# Nanobody variants against an MmcQ/YjbR family protein

A tryptophan on a helix, with leucines and glutamates around it, marks the site that this nanobody addresses on an MmcQ/YjbR family DNA-binding protein from Bacilli. All structures and binding changes described here are computed predictions, not measurements.

Target sequence: MITRDELIESITEIFNSQPEYPFKKFPTYAVFRHKRNKKWFAIITDVAKEKIGLSGKEKIDIIGIKLNSDLIALLLTKEGYFPAYHMNKEHWVSISLEAVTKKELLQWVEESYLLTK

Starting nanobody: DVQLVESGGGLVQAGGSLGLSCAASGTNSSRYTAGWYRQAPGKQREMVATSLRTGFLVYADSAKGRFTISRDNAKNTVYLQMNSLKPEDTAVYYCNYVTEEGGDREEHYWGQGTQVTVSS

Predicted starting complex, target first:
């Protein structure tokens, strides 16, 4: 299990990409983008559990990443993966930081990074 | 041209095992996400297992613990080892390579498929 801050630090170091905070209404939402083409490859936000079909009203941290559509369809059958929040649902998937290991999260970020490069 | 040829299908009794192979030509397999899909009669094609370029492996819940995807990039070959087979696994199995072009378009290459039939 990885915290939001630990994930941000890991992505920053591994992908040599600084987080951006472009949303005034949501100052903690972190976006990672490529410098050359400006495409986003990761977004770290939060969501109330009830809004993604889970029991409870507390907010949990999620990361949005871009993947191919067949892989998204498969992942949505698994625990910890949800339809994209705030992003195009056909090309993005949301992942719970508490339900998926650090290693797995970083592997998904890498795939998104390569896909958007 | 990229060409994918599956082999290893056949008839097997429930509880048995089969190994599938997918030989690629016309490309370097290490640059692709490689996967196995299957299609049973009257059903839509579904992803069974995929091997990302990063080496990360992902399985459908129906395959997890029973099937193993692997690849040998030196031989341009992707494998699917299927153990503890059930009649529900009866399908045509297809290998797939998908490539990325730095953008919005996925390009898929498919084999012709190999039949797997599991008798009760």
């Amino acid at each position: 299990m990885i915290t939001r801050d630990e994930l941000i630090e890991s992505i920053t170091e591994i992908f040599n990409s600084q987080p951006e905070y472009p949303f005034k209404k949501f100052p903690t939402y972190a976006v990672f983008r490529h410098k050359r083409n400006k495409k986003w490859f990761a977004i770290i936000t939060d969501v109330a559990k009830e809004k993604i079909g889970l029991s409870g009203k507390e907010k949990i941290d999620i990361i949005g990443i871009k993947l191919n559509s067949d892989l998204i369809a498969l992942l949505l059958t698994k625990e910890g993966y949800f339809p994209a929040y705030h992003m195009n649902k056909e090309h993005w998937v949301s992942i719970s930081l508490e339900a998926v290991t650090k290693k797995e999260l970083l592997q998904w970020v890498e795939e998104s990074y390569l896909l958007t490069k | 041209d990229v060409q994918l040829v599956e082999s290893g299908g056949g008839l097997v009794q429930a509880g048995g095992s089969l190994g599938l192979s997918c030989a690629a030509s016309g490309t370097n397999s290490s640059r692709y996400t490689a996967g196995w899909y299957r299609q049973a009669p009257g059903k839509q094609r579904e992803m069974v297992a995929t091997s990302l370029r990063t080496g990360f492996l992902v399985y459908a819940d129906s395959a997890k613990g029973r099937f193993t995807i692997s690849r040998d990039n030196a031989k341009n070959t992707v494998y699917l080892q299927m153990n503890s087979l059930k009649p529900e696994d009866t399908a045509v199995y297809y290998c797939n390579y998908v490539t990325e072009e730095g953008g919005d378009r996925e390009e898929h290459y498919w084999g012709q498929g190999t039949q797997v039939t599991v008798s009760s």

Numbering runs sequentially along each chain and follows no antibody scheme. In the starting model, the binder's CDR2 lies against that tryptophan, W108, and the target's nearby L71, Q107 and E111. The framework meets target D70, L71, L74 and K78, while CDR3 reaches target K66, N68, S69 and L115. Each variant is made by editing the incumbent, the best binder up to that point.

## 1. L52Y and H108K

Binder L52, in CDR2, rests against target W108 and E111, while H108, in CDR3, grazes target D70. Relative to the incumbent, L52Y with H108K seems to strongly disfavor complex formation.

The variant cannot be placed reliably on the target, so its contacts are unknown. Tyrosine may be too bulky for the leucine's space, but the two edits are not separated. Neither is kept.

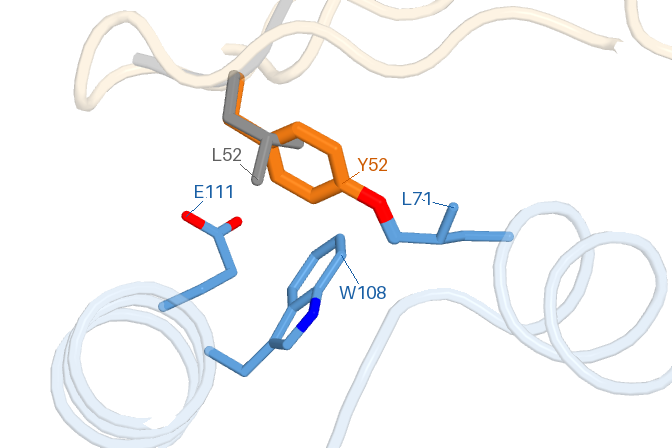
L52Y beside target L71, W108 and E111, with the old side chain in gray, the new one in orange and target residues in blue. Dashes in these pictures mark polar contacts in a single prediction; the discussion ignores those that don't recur across predictions.

## 2. F56L and E100N

In CDR2, binder F56 contacts target E104, Q107 and W108. In CDR3, E100 touches target L115 and lies near the like charge of target E111. With F56L and E100N, binding is expected to increase greatly relative to the incumbent.

L56 and N100 retain those packing partners. Binder T33 gains a hydrogen bond to target E111, the T54 backbone gains one to target Q107, and L52 reaches target L71, although D104 loses its salt bridge to target K66. Removing a negative charge near E111 plausibly relieves repulsion, and leucine may let CDR2 settle closer, but neither edit can be credited alone. Both are carried forward.

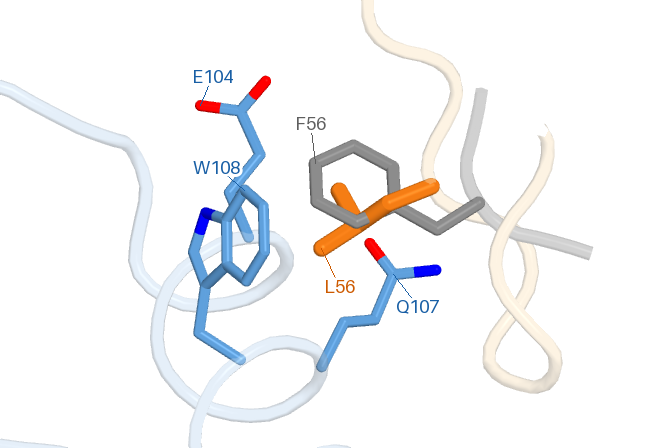
F56L beside target E104, Q107 and W108.

## 3. T54S

Binder T54, in CDR2, lies against target Q107, E110 and E111, with a hydrogen bond from its backbone to Q107. With T54S, the predicted affinity for the target rises.

Serine keeps these contacts and adds hydrogen bonds from its hydroxyl to the target's Q107 backbone and E111, and from its backbone to E111. Binder R53 exchanges its salt bridge with E111 for a backbone hydrogen bond. Losing the threonine methyl probably lets the loop fit more closely around this carboxylate. The variant becomes the incumbent.

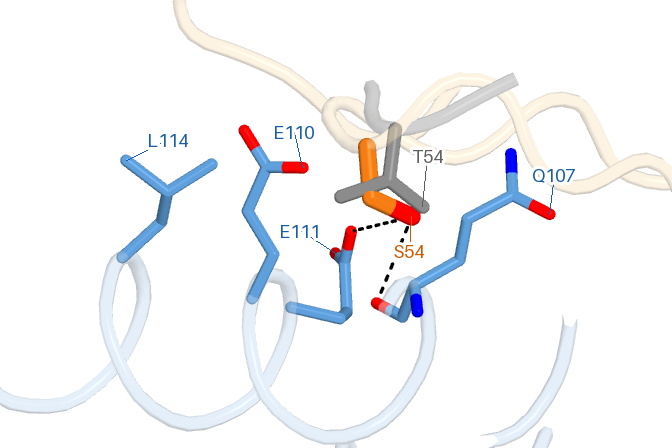
T54S beside target Q107, E110, E111 and L114.

## 4. L52F and G55L

Binder L52 now sits among target L71, W108 and E111, and G55, also in CDR2, only brushes target Q107. Compared with the incumbent, L52F with G55L produces much looser modelled binding.

F52 has the same neighbors, and L55 remains marginal. Binder T50 gains contact with target L71, but hydrogen bonds from Y37 to target D70 and from the S54 side chain to target E111 disappear. The rigid ring may shift the binder on the site, though replacing glycine could also strain the loop. Both edits are dropped.

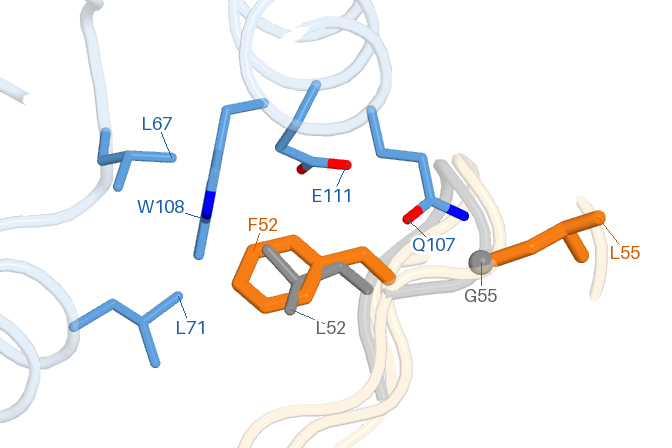
L52F and G55L beside target L67, L71, Q107, W108 and E111.

## 5. G55D

This edit puts an acid at binder G55, on the fringe of target Q107. Relative to the incumbent, G55D seems to leave complex formation essentially unaffected.

Aspartate makes similarly little contact, and binder D104 gains a salt bridge to target K39. Glycine is apparently not essential here, but the incumbent stands.

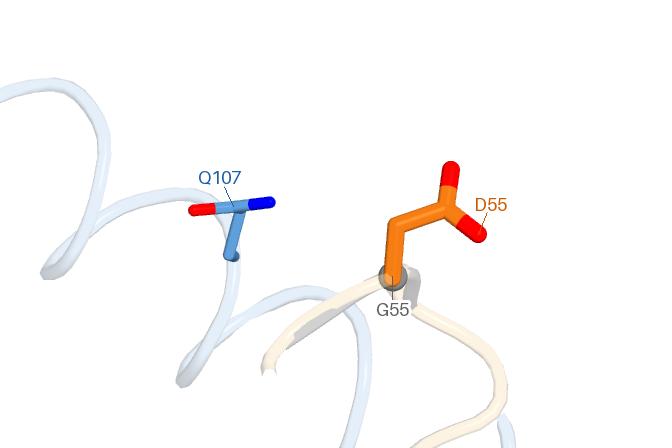
G55D beside target Q107.

## 6. G55R and E106D

Binder G55 skims target Q107, whereas E106, in CDR3, contacts target N68 and hydrogen-bonds to the backbone and side chain of target S69. With G55R and E106D, binding is expected to decrease relative to the incumbent.

R55 adds no substantial contact, and D106 loses the S69 bonds, only grazing target N68 and L115. Aspartate, a methylene shorter, probably cannot span the gap, although the arginine may contribute. Neither edit is retained.

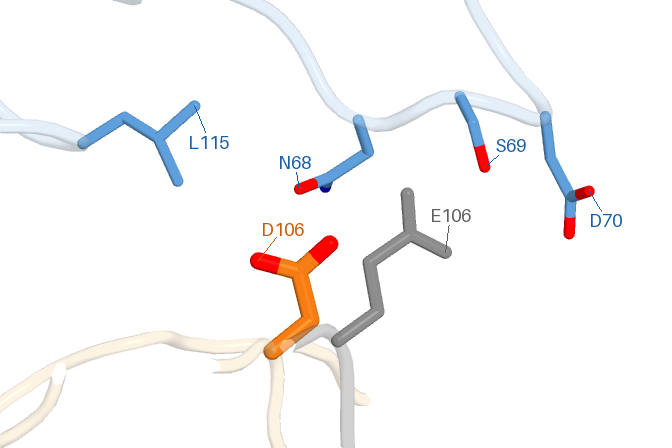
E106D beside target N68, S69, D70 and L115.

## 7. H108I

Binder H108 has only a glancing contact with target D70. With H108I, the computed affinity falls.

Isoleucine makes no lasting contact with the target. Hydrogen bonds from binder T33 to target E111 and from E106 to the backbone of target S69 are lost, as is the contact of V98 with target N68. The effect may be indirect, through the shape of CDR3. Histidine stays.

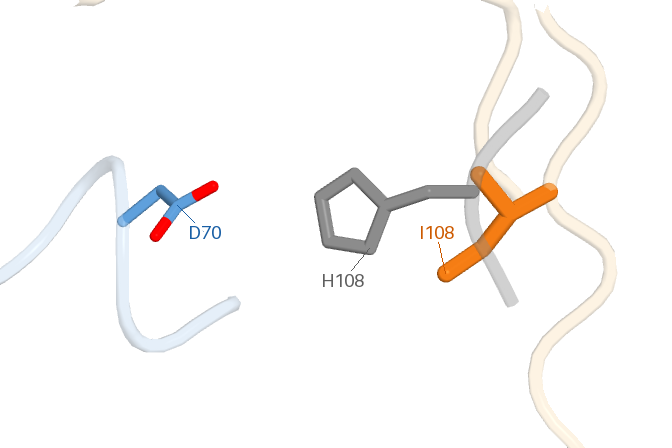
H108I beside target D70.

## 8. S54R and H108M

Binder S54 hydrogen-bonds to target Q107 and E111, and H108 lies at the edge of target D70. Compared with the incumbent, S54R with H108M produces looser predicted binding.

R54 forms a salt bridge with target E110 but gives up the serine's hydrogen bonds, and M108 finds no steady partner. Binder L52 and V58 also lose contact with target L71. The new ion pair probably fails to offset a displaced CDR2, though H108M may share the cost. The incumbent is unchanged.

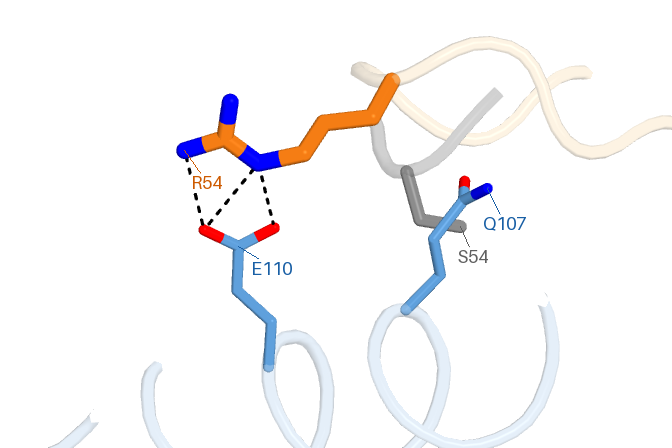
S54R beside target Q107 and E110, with the old binder laid onto the new pose.

## 9. S54N and G55R

These edits replace adjacent binder residues: S54, bonded to target Q107 and E111, and G55, which scarcely meets Q107. Relative to the incumbent, S54N with G55R seems to disfavor complex formation.

N54 keeps the Q107 bonds but engages target E110 in place of E111, while R55 stays peripheral. Binder R53 reverts from a backbone hydrogen bond to a salt bridge with E111. This suggests that a bond to E110 is a poor substitute, although the edits are not tested apart. Both are discarded.

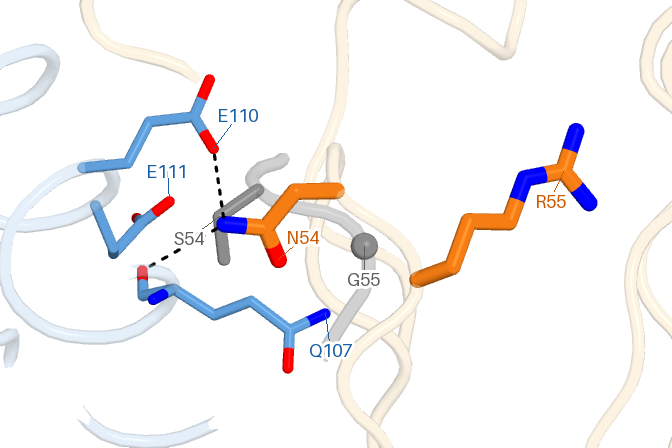
S54N and G55R beside target Q107, E110 and E111.

## 10. L52F and L56E

Both binder leucines touch target W108, with L52 also meeting target L71 and E111, and L56 meeting target E104 and Q107. With L52F and L56E, binding is expected to decrease sharply relative to the incumbent.

No dependable arrangement of the complex emerges. Phenylalanine may crowd position 52, and glutamate would bring a negative charge close to target E104. Either could account for the result, and neither is kept.

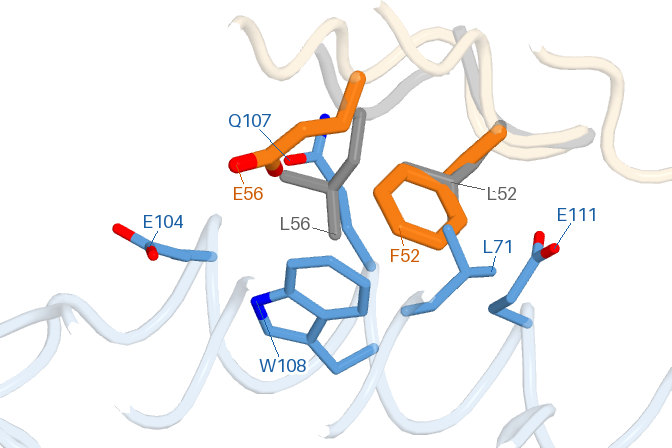
L52F and L56E beside target L71, E104, Q107, W108 and E111.

## 11. T33S and E107V

Binder T33, in CDR1, hydrogen-bonds to target E111, while binder E107, in CDR3, has no persistent contact with the target. With T33S and E107V, the predicted affinity rises.

S33 preserves the bond, and V107 remains off the interface. The gains appear elsewhere in CDR3: N100 hydrogen-bonds to target N68, G103 bonds backbone to backbone with target L115, and D104 pairs with target K39, while V98 eases away from N68. The loop may be better seated, but contacts at the edited positions do not explain why. Both edits are carried forward.

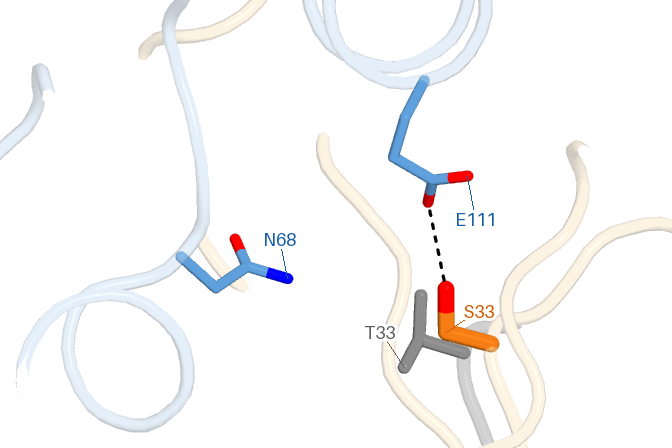
T33S beside target N68 and E111.

## 12. L56Q and V98P

Binder L56 lies against target E104, Q107 and W108, and V98, in CDR3, lightly touches target N68. Compared with the incumbent, L56Q with V98P produces much looser computed binding.

Q56 hydrogen-bonds to W108 but leaves E104, and P98 stays marginal. Binder N100 loses its bond to target N68. A polar amide may cover the tryptophan less well than leucine, and proline may distort the base of CDR3. The pair is rejected.

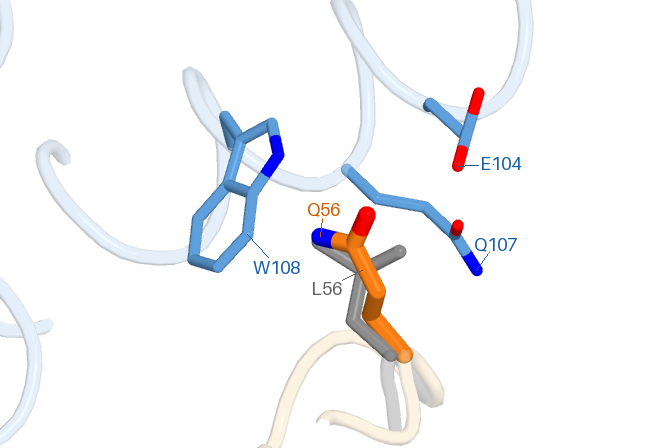
L56Q beside target E104, Q107 and W108.

## 13. N100Y and D104E

In CDR3, binder N100 bonds to target N68 and touches target L115, while D104 forms salt bridges with target K39 and K66. Relative to the incumbent, N100Y with D104E seems to disfavor complex formation.

Y100 contacts target K66, N68 and L115 and hydrogen-bonds to target H91 and the L67 backbone. E104, however, holds neither lysine, and binder G103 loses its backbone bond to L115. The larger ring or the longer acid may displace the loop, outweighing the new contacts. Neither edit is adopted.

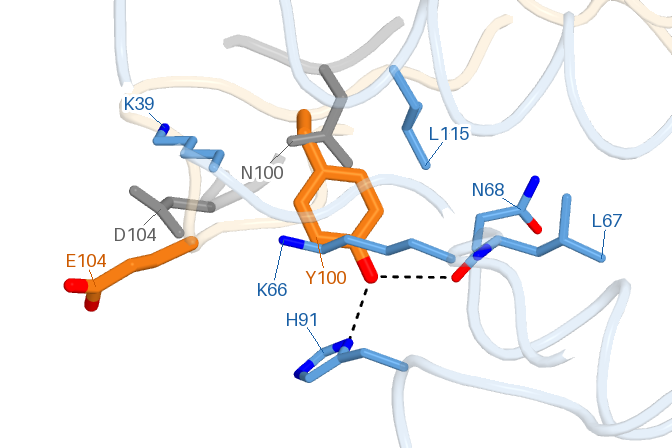
N100Y and D104E beside target K39, K66, L67, N68, H91 and L115.

## 14. L52K and G103K

Binder L52 nestles against target L71, W108 and E111, and the backbone of G103, in CDR3, bonds to target K66 and L115. With L52K and G103K, binding is expected to decrease greatly relative to the incumbent.

The modelled placement is too uncertain to yield contacts. K52 would probably bury a charge beside nonpolar side chains, despite the nearby E111, and K103 could repel target K66. The incumbent remains.

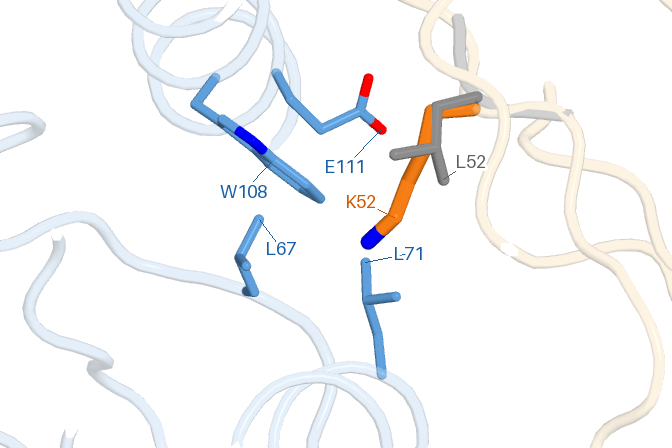
L52K beside target L67, L71, W108 and E111, with the variant laid onto the earlier design's pose.

## 15. L56V and G102T

Binder L56 spans target E104, Q107 and W108, while G102, in CDR3, bonds through its backbone to target K39. With L56V and G102T, the modelled affinity falls steeply.

V56 no longer reaches E104, and T102 has no stable contact. Backbone bonds from binder S54 to target Q107 and from G103 to target K66 also vanish. Valine may be too short, and threonine may restrict a turn that glycine allows. Both edits are set aside.

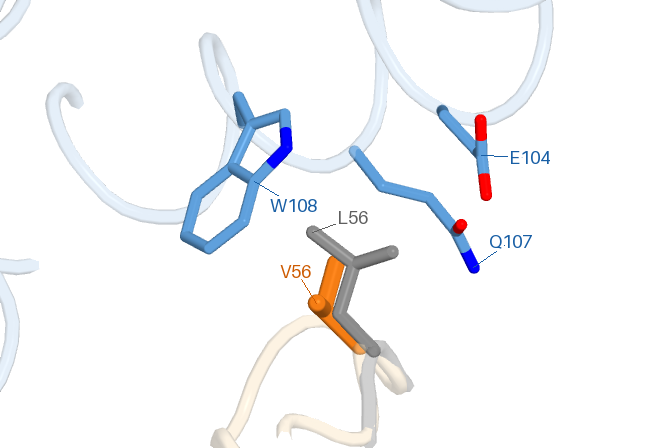
L56V beside target E104, Q107 and W108.

## 16. S54K

Binder S54 touches target E110 and hydrogen-bonds to target Q107 and E111. Compared with the incumbent, S54K produces much looser predicted binding.

Lysine rests on target E110 and L114 without those bonds, and binder R53 again trades its backbone bond to E111 for a salt bridge. This single edit suggests that close fit matters more here than a charge complementary to the acidic helix. Serine is retained.

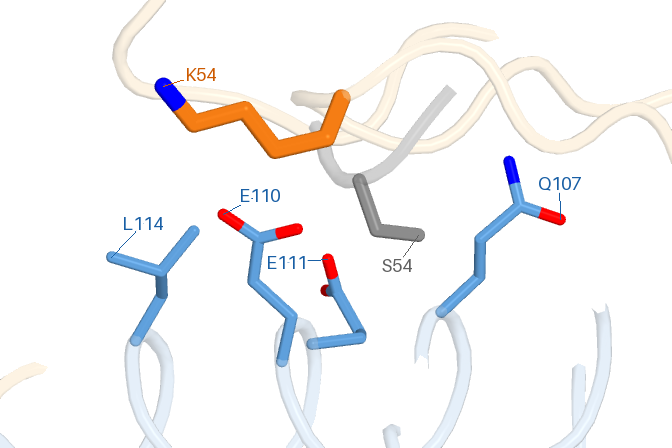
S54K beside target Q107, E110, E111 and L114.

## 17. S54H and G102Y

Binder S54 ties CDR2 to target Q107 and E111, and the G102 backbone ties CDR3 to target K39. Relative to the incumbent, S54H with G102Y seems to strongly disfavor complex formation.

H54 still bonds to the Q107 backbone but no longer to E111, and Y102 finds no lasting partner. The bonds from the binder's R53 backbone to target E111 and from N100 to target N68 are also lost. Rings probably fit poorly in place of these small residues, though their shares of the loss are unknown. Neither is kept.

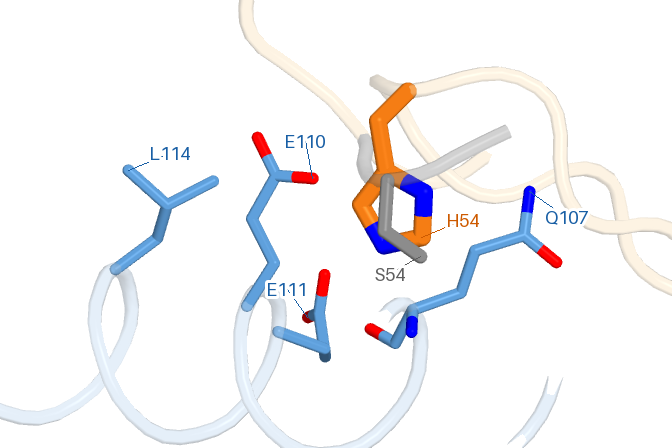
S54H beside target Q107, E110, E111 and L114.

## 18. S54R

Arginine now replaces binder S54, the hydrogen-bond partner of target Q107 and E111, with no accompanying edit. With S54R, binding is expected to decrease greatly relative to the incumbent.

R54 pairs with target E110 and touches target L114, but the serine's bonds are gone. Binder L52 leaves target L71, the R53 backbone releases E111, and N100 releases target N68. The arginine alone is enough to cause the loss, probably by pushing CDR2 out of position, and it is dropped.

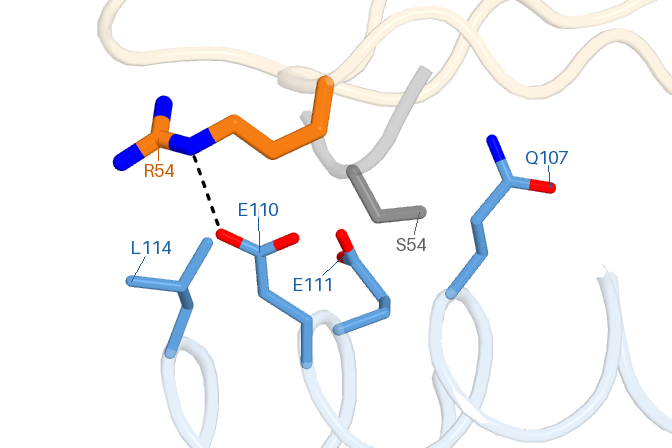
S54R beside target Q107, E110, E111 and L114.

## 19. S33R

Binder S33 hydrogen-bonds to target E111 from CDR1. With S33R, the computed affinity falls sharply.

Arginine instead hydrogen-bonds to target N68 and forms a salt bridge with target D70. Meanwhile, binder S54 loses its bonds to E111, and L52 parts from target L71. The long side chain appears to gain its contacts at the expense of CDR2, and the incumbent stands.

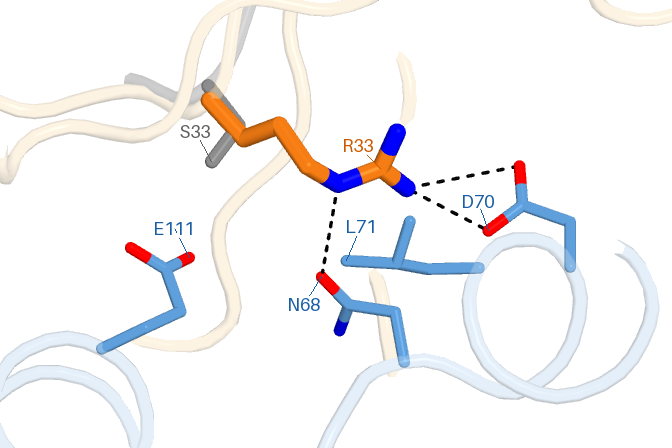
S33R beside target N68, D70, L71 and E111.

## The resulting design

The best design is variant 11, which carries T33S, T54S, F56L, E100N and E107V. It is predicted to bind far better than the starting nanobody, and its interface is modelled with confidence.

Final nanobody: DVQLVESGGGLVQAGGSLGLSCAASGTNSSRYSAGWYRQAPGKQREMVATSLRSGLLVYADSAKGRFTISRDNAKNTVYLQMNSLKPEDTAVYYCNYVTNEGGDREVHYWGQGTQVTVSS

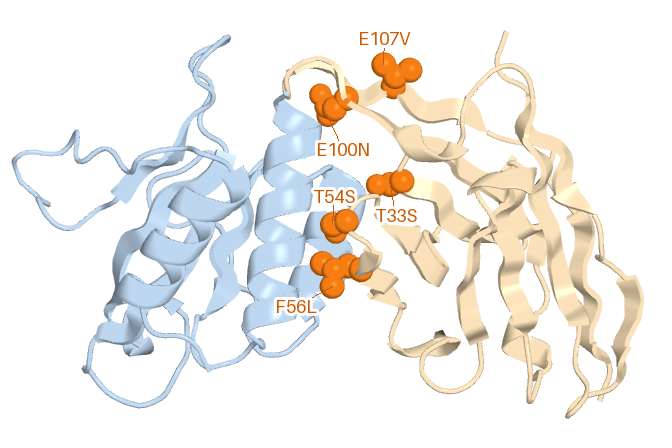
The whole final complex, with the target in pale blue, the binder in pale orange and the side chains that differ from the start as orange spheres.

## What the target favors in a binder

The predictions favor small, neutral hydrogen-bond donors around target E111, supplied by binder S33, S54 and the R53 backbone. Position 54 gives the clearest evidence, since serine outperforms threonine, lysine and arginine in single edits. Long basic residues at 33 or 54 are best avoided, even where they form new salt bridges.

Around target L71 and W108, the models favor medium-sized aliphatic side chains: leucine at binder positions 52 and 56, supported by V58. Variants with aromatic or charged residues at 52, or polar or shorter residues at 56, all fare much worse, although each carries a second edit. Position 55 contributes little contact and tolerates aspartate.

In CDR3, the preferred design has a neutral N100 by target N68 and L115, glycines at 102 and 103 for backbone bonding, D104 pairing with target K39 and K66, and E106 reaching target S69. These preferences also rest on paired edits, whereas a single edit favors histidine over isoleucine at 108. Binder Y37, M47, Y59 and D61 hold target D70, L74 and K78, and alternatives there are untested. Overall, the predictions favor keeping both loops closely seated over adding large side chains that gain a local contact and disturb the existing hydrogen bonds.